A tyrosine on one of the target's helices is the landmark of this binding site, with hydrophobic side chains and charged groups nearby. The target is a HigB family toxin from a type II toxin-antitoxin system of Cyanophyceae, and the binder is a 120-residue nanobody (VHH).

Target sequence: MRLIYQKNLLIAIEPYPDAQTAIESWYQLIKDNDWQSLEEMRKGYSKSVDEVYGYTIFNIKGNRYRLIVQINYRTKIIFFKAFLIHAEYSKINWNNQDKFKQKLG

Starting nanobody: EVQLVESGGGVVQPGGSLRLSCAASGFFYFLTDMSWVRQAPGKGPEWVSSIDNDGDIILYADSVKGRFTISRDNSKNTLYLQMNSLRPEDTALYYCAKEDPYNDGEYDYSSQGTLVTVSS

A model of the two together, with the target as the first chain:
């Protein structure tokens, strides 16, 4: 699958060099795989991958970080949306779509 | 701290080959576009080649196309330039450059380079 807005990801993770190995592993796996669905991705990557309001959420370094993307499974394109630390994503209202999208900007 | 360290330069006869390496550290190399730039004595900098973060998009200056090959190994944070069929006009200080993610199309130079001398 192909990542779009990789420069925005690069800017977002720059303050967090401890995330390098985990993000690099994630990046390599998405590059090497053409998953057809969330269920196929859960089998190939991790069962902990979640989908909320059309966004896909990856755990990076356990509960330290969340990587939020949008995925078009037909085109195999992944759009970077946000990279959040624990303090940021613990404040998100996961039950309110408008507030969730506001946090993503 | 961003570091770019070039190696592999030397003296070679016309028609010879050299392989340059650039060891990168202090930034997320696997997400960063990279370039080779050279500076001949008494001249300004000349762009040689660029490669995107995945190695999918590769560009060459017309003066080196077909003779030079850029590549990268993201597992080793290393950029390469294979230089074949070297000519006296290829004599220059060669250095690698990384893309500045805050300014599209701008590259950071942070290195001393490696000298390539092509002479008989």
């Amino acid at each position: 699958m192909r990542l779009i807005y990789q420069k925005n990801l690069l800017i977002a993770i720059e303050p967090y060099p401890d995330a390098q190995t985990a993000i690099e592993s994630w990046y390599q796996l998405i590059k090497d795989n053409d998953w057809q669905s969330l269920e196929e991705m859960r089998k190939g990557y991790s069962k902990s991958v979640d989908e909320v309001y059309g966004y896909t959420i990856f755990n990076i370094k356990g509960n330290r970080y969340r990587l939020i993307v949008q995925i078009n499974y037909r085109t195999k394109i992944i759009f970077f949306k946000a990279f959040l630390i624990h303090a940021e994503y613990s404040k998100i209202n996961w039950n309110n779509q408008d507030k969730f999208k506001q946090k993503l900007g | 701290e961003v570091q770019l360290v070039e190696s592999g330069g030397g003296v070679v006869q016309p028609g010879g080959s050299l392989r340059l390496s650039c060891a990168a550290s202090g930034f997320f190399y696997f997400l960063t576009d990279m370039s080779w730039v050279r500076q001949a004595p008494g001249k300004g900098p000349e762009w040689v080649s660029s490669i995107d973060n995945d190695g999918d998009i590769i560009l060459y200056a017309d003066s080196v196309k077909g003779r030079f090959t850029i590549s990268r190994d993201n597992s080793k944070n290393t950029l390469y330039l294979q230089m074949n069929s070297l000519r006296p006009e290829d004599t220059a200080l060669y250095y690698c450059a990384k893309e500045d993610p805050y300014n599209d199309g701008e590259y950071d130079y942070s290195s001393q380079g490696t000298l390539v001398t092509v002479s008989s």

Residues are numbered sequentially along each chain, without an antibody numbering scheme, and that tyrosine is the target's Y27. Every structure and binding outcome here is a computed prediction, with no affinity measurement behind it. Each mutant adds one swap to the running best, which at first is the starting nanobody, and is compared with it.

Q: The binder's F28, in its first binding loop, rests against target L10, I13, E14 and Q20. What does F28L do?

A: The swap is expected to hurt. The mutant cannot be placed reliably on the target, so its contacts are unknown. Leucine is still hydrophobic, but it probably covers less of this patch than a broad aromatic ring does.

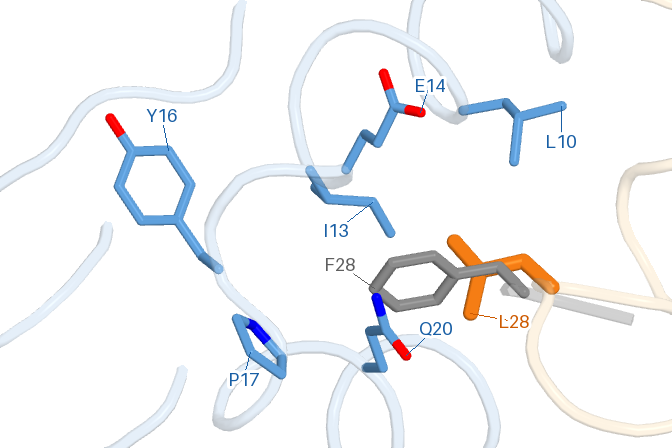
F28L is shown with the old side chain in gray, the new one in orange, and target residues including L10, I13, E14 and Q20 in blue. These views use one predicted model apiece and draw its polar contacts as dashes; a bond that most other predictions lack is treated as absent in the text.

Q: The binder's Y102, in the third binding loop, lies against target I11 and E14 and hydrogen bonds to E14. What if Y102F removes its hydroxyl?

A: The modelled interface deteriorates, and no trustworthy binding arrangement emerges. Since the ring stays, the likely cost is the loss of a polar partner for the target's glutamate.

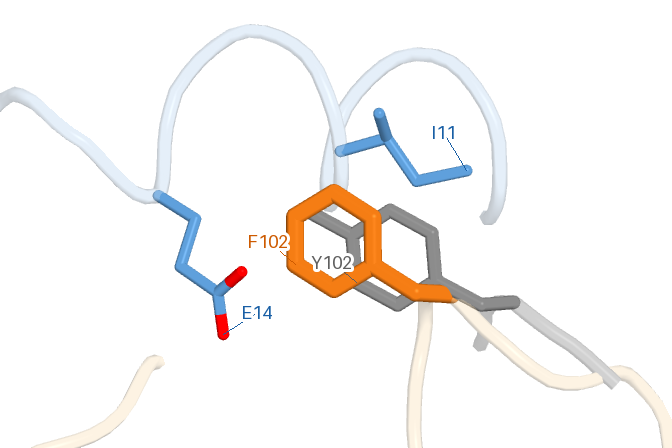
Y102F is shown beside target I11 and E14.

Q: How does F30L fare, given that the binder's F30, in the first loop, touches target I23, E24 and Y27?

A: It is predicted to be deleterious. Where this mutant sits is uncertain, but a branched leucine may lack the reach and flat face that phenylalanine offers this helix.

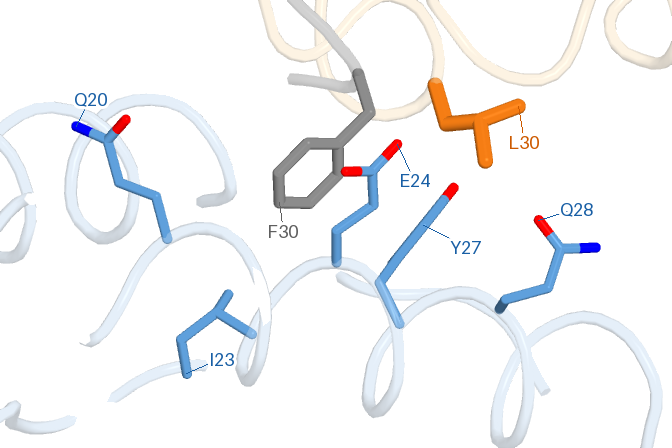
F30L appears with target Q20, I23, E24, Y27 and Q28.

Q: Y102D puts an aspartate in place of the binder tyrosine that meets target I11 and E14. What is the result?

A: The change is predicted to be damaging. No dependable contacts can be read from the model. Aspartate offers little surface to I11 and would bring a negative charge near E14, so poorer packing and repulsion are both plausible causes.

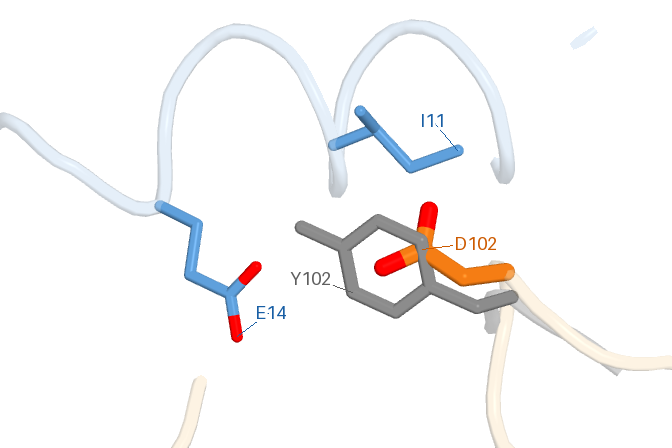
Y102D is drawn next to target I11 and E14.

Q: The binder's D54, in the second binding loop, nestles against target Y27 and K31, with a hydrogen bond to the tyrosine and a salt bridge to the lysine. What follows from D54I?

A: This swap is expected to reduce affinity. The complex is too uncertain to inspect, though an isoleucine side chain can make neither polar interaction, which plausibly explains the result.

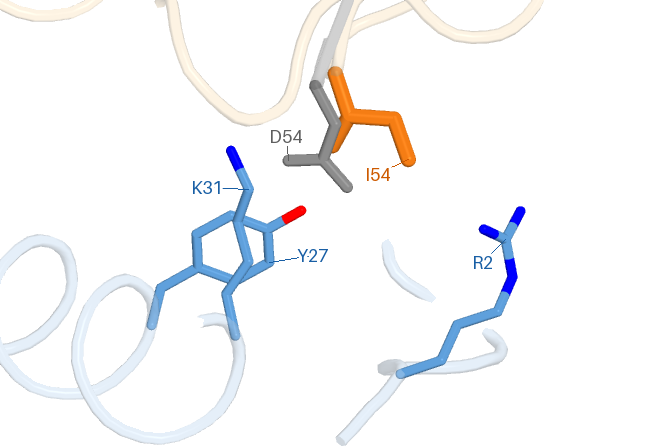
D54I is shown with target R2, Y27 and K31.

Q: In the third loop, the binder's P101 sits against target L10 and I11. What happens with P101Y?

A: The modelled interface deteriorates, and the nanobody's position is left in doubt. Proline supplies a compact nonpolar ring and restricts the backbone. A tyrosine may be too bulky here, or may let the loop lose its shape.

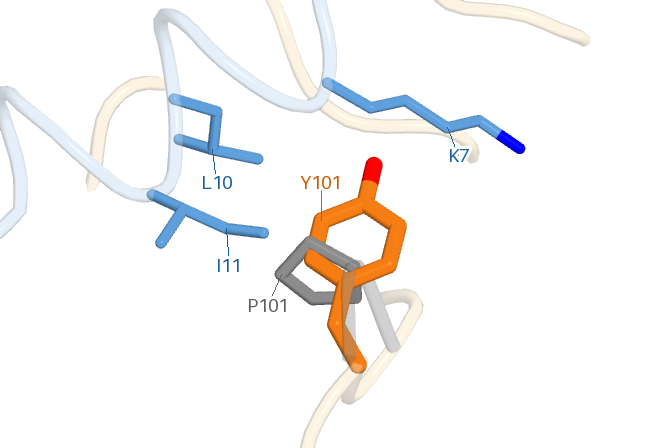
P101Y appears alongside target K7, L10 and I11.

Q: F30Y adds a hydroxyl to the binder ring that lies along target I23, E24 and Y27. How does this mutant compare?

A: The addition is expected to hurt. Without a settled complex the cause stays open, but the hydroxyl could crowd the helix or become buried with no hydrogen-bond partner. Being aromatic is apparently not sufficient at this position.

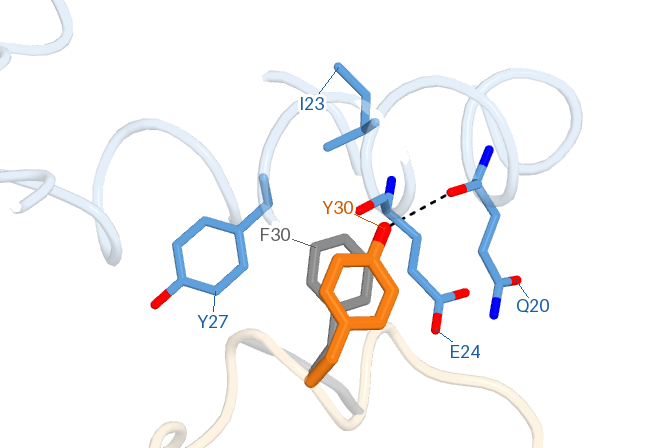
F30Y is pictured with target Q20, I23, E24 and Y27.

Q: The binder's L31, in the first loop, contacts target L9 and L10 on one helix and Y27 on another. What does L31P bring?

A: Proline is predicted to be deleterious here, and the model offers no reliable placement. Its short ring probably cannot span the two helices as leucine does, and its constrained backbone may also distort the loop.

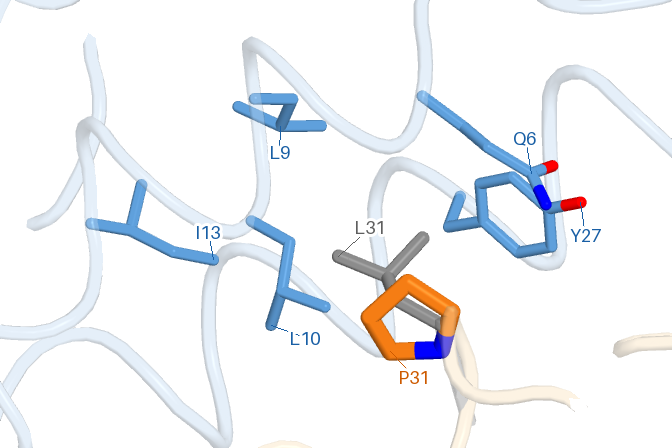
L31P is laid onto the pose of the running best, with target Q6, L9, L10, I13 and Y27.

Q: Next along the binder, T32 only grazes target L10. What is the effect of T32Y?

A: It is expected to reduce affinity. The contacts do not explain this, since threonine has little to lose and the mutant's arrangement is unclear. There may simply be too little room for a large ring.

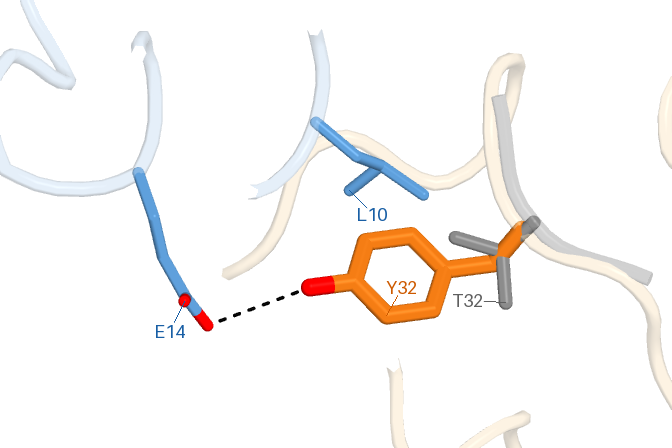
T32Y is shown near target L10 and E14.

Q: L31I exchanges the binder leucine that touches target L9, L10 and Y27 for its isomer. How does that turn out?

A: The swap is predicted to be damaging, and no convincing complex results. The two side chains match in size and are similarly hydrophobic, so shape is the likely issue. Isoleucine branches closer to the backbone and may fit less well between the helices.

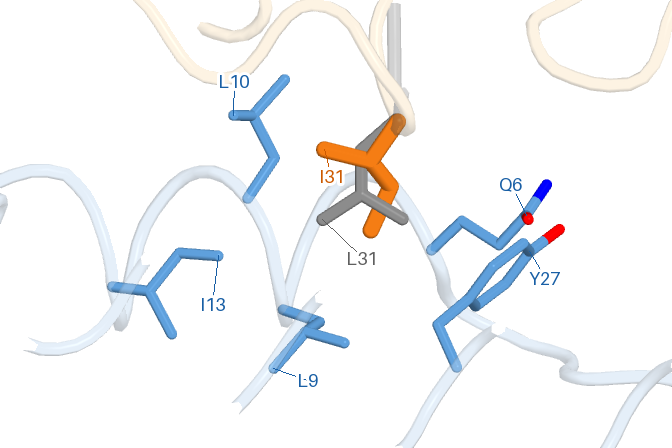
L31I appears with target Q6, L9, L10, I13 and Y27.

Q: The binder's D104, in the third loop, forms a salt bridge with target K7. What comes of D104P?

A: The modelled interface improves, and this mutant becomes the running best. Proline gives up the salt bridge and only brushes K7, so its own contacts do not account for the gain. One possibility is that it stiffens the loop in a shape that suits the target.

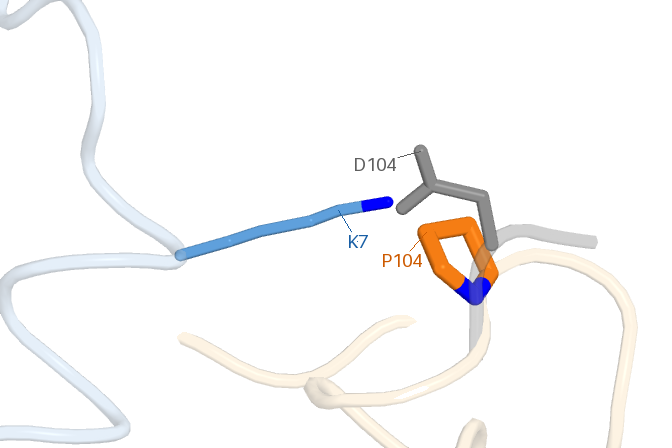
D104P is drawn beside target K7.

Q: With D104P in place, the binder's Y102 rests on target I11 but no longer bonds to E14. What does Y102R do?

A: It is expected to enhance affinity, and the running best now carries both D104P and Y102R. Arginine keeps the contact with I11 and forms a salt bridge with E14. Its long stem and positive tip seem to match this pairing of a hydrophobic residue and an acid. That reading also fits phenylalanine and aspartate, neither of which complements E14, although both are tried without D104P.

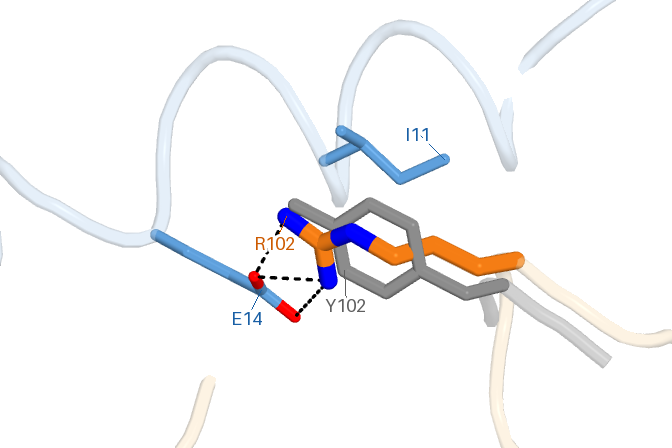
Y102R is shown with target I11 and E14.

Q: In this running best, the binder's F30 still lies against target I23, E24 and Y27. How does F30N fare?

A: The swap is predicted to be severely damaging, and the nanobody can no longer be positioned with confidence. A small polar amide probably cannot replace the ring's broad packing surface. Leucine, tyrosine and asparagine all fall short, which suggests a close fit around phenylalanine.

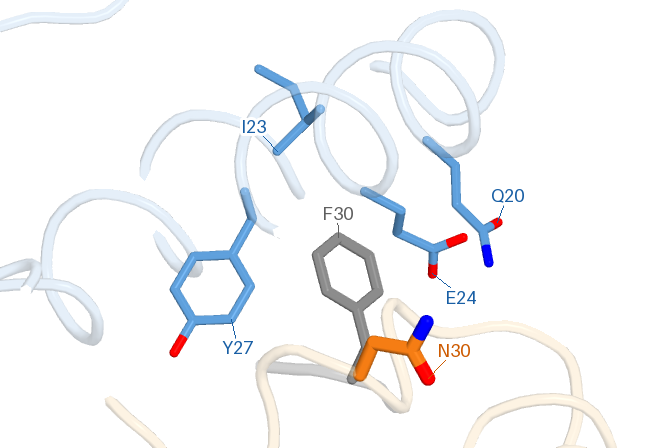
F30N appears beside target Q20, I23, E24 and Y27.

Q: The binder's F28 now touches target L10, I13, P17 and Q20. What does F28L do on top of D104P and Y102R?

A: The modelled interface deteriorates sharply. Leucine still reaches L10, I13 and Q20 but misses P17, and the binder's D54 also loses its packing against target Y27. The smaller side chain may therefore shift how the nanobody sits, as well as covering less of its own patch.

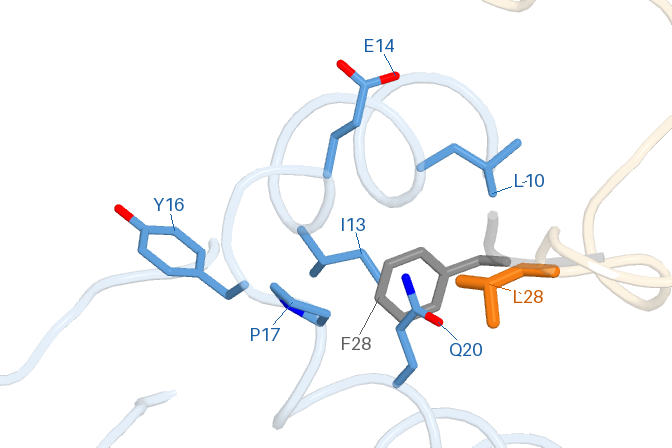
F28L is pictured with target residues including L10, I13, P17 and Q20.

Q: At the start of the third loop, the binder's E99 makes a salt bridge with target K7. What if it becomes an amide through E99Q?

A: This is expected to hurt. Glutamine still hydrogen bonds to K7, but the salt bridge is gone. Because the two side chains are nearly the same size, the negative charge is probably what matters.

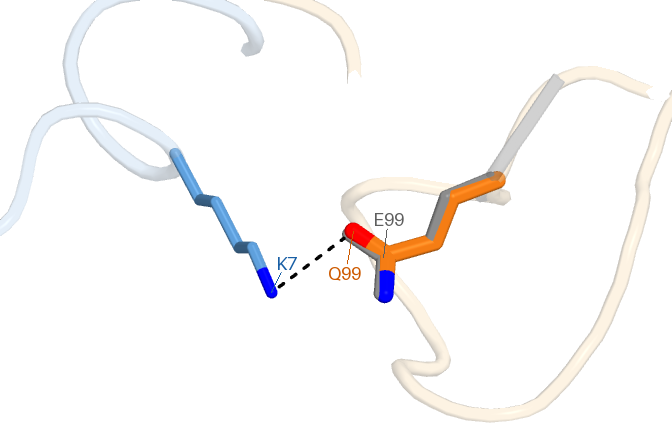
E99Q is shown next to target K7.

Q: F28N places an asparagine where the binder's ring meets target L10, I13, P17 and Q20. What is the outcome?

A: It is predicted to be strongly deleterious. Like leucine, asparagine keeps L10, I13 and Q20 and loses P17. It also sets a polar group against largely nonpolar neighbors. Both substitutes point to a need for a large hydrophobic side chain that spans the whole patch.

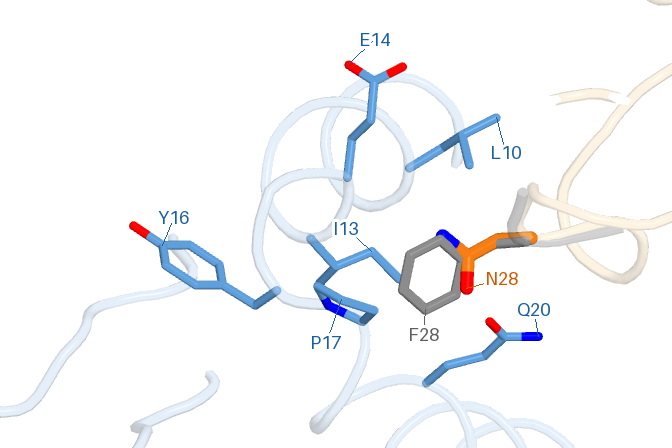
F28N is drawn with target residues including L10, I13, P17 and Q20.

Q: The binder's D54 still lies against target Y27 and K31, with its hydrogen bond and salt bridge. How does D54S compare?

A: The swap is expected to reduce affinity greatly. Serine makes only glancing contact with the two residues, and both polar interactions disappear. Taken with D54I, this suggests that neither bulk nor a small polar group can stand in for aspartate's reach and charge.

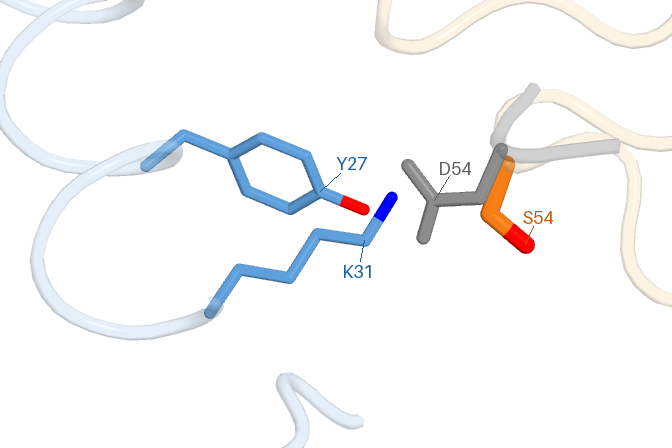
D54S appears with target Y27 and K31.

Q: The binder's I57, at the edge of the second loop, has no consistent contact with the target. What does I57T change?

A: It is predicted to be about neutral, and the running best keeps its isoleucine. Threonine makes no lasting contact either, which is probably why the change in polarity matters so little.

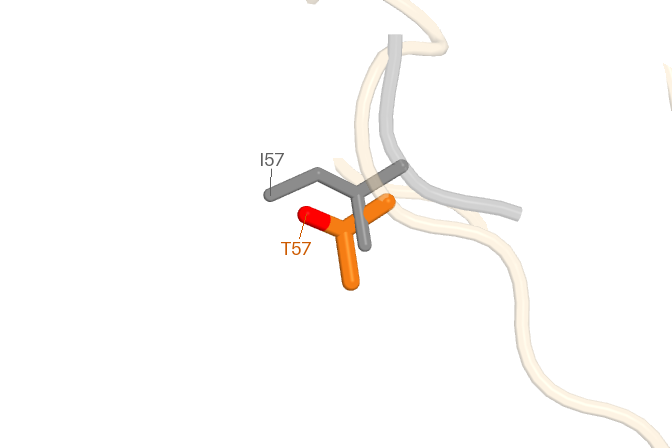
I57T is shown with no target residue close enough to be drawn.

Q: Which design ranks highest overall?

A: It is the nanobody with D104P and Y102R. Its predicted binding is far better than that of the start, although confidence in the modelled interface is only moderate.

Final nanobody: EVQLVESGGGVVQPGGSLRLSCAASGFFYFLTDMSWVRQAPGKGPEWVSSIDNDGDIILYADSVKGRFTISRDNSKNTLYLQMNSLRPEDTALYYCAKEDPRNPGEYDYSSQGTLVTVSS

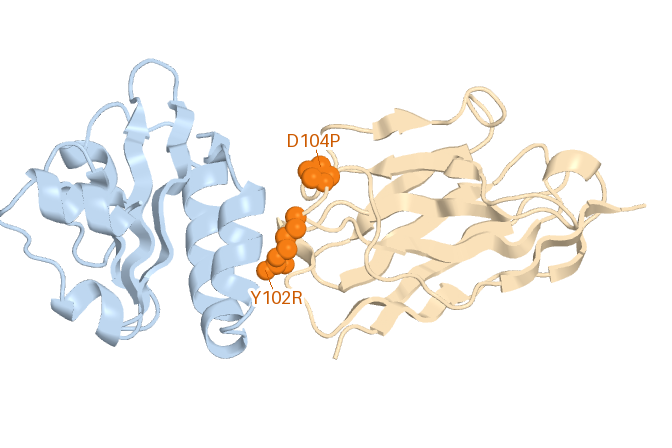
The whole final complex is shown with the target in pale blue, the binder in pale orange, and the side chains from D104P and Y102R as orange spheres.

Q: What does this target want from a binder?

A: The predictions favor a closely fitted hydrophobic center supplied by the first loop. The binder's F28 covers target L10, I13, P17 and Q20, its F30 lies along I23, E24 and Y27, and its L31 reaches L9, L10 and Y27. Phenylalanine is preferred at the first two positions and leucine at the third, even over close relatives. The binder's compact P101 extends this packing to target L10 and I11.

Around that center, the predictions favor complementary charges: an aspartate at binder position 54 for target K31 and Y27, a glutamate at 99 for target K7, and an arginine at 102 for target E14. In the final model the binder's D33 also pairs with K7, and its N53 hydrogen bonds to target Q6 and Y27, though no swap tests either. Proline is favored at binder position 104, perhaps for loop shape, so not every salt bridge needs keeping.

The changes predicted to be worth avoiding in the binder are smaller or more polar residues at 28 and 30, proline or isoleucine at 31, a bulky tyrosine at 32 or 101, loss of the negative charge at 54 or 99, and an acidic or purely nonpolar side chain at 102.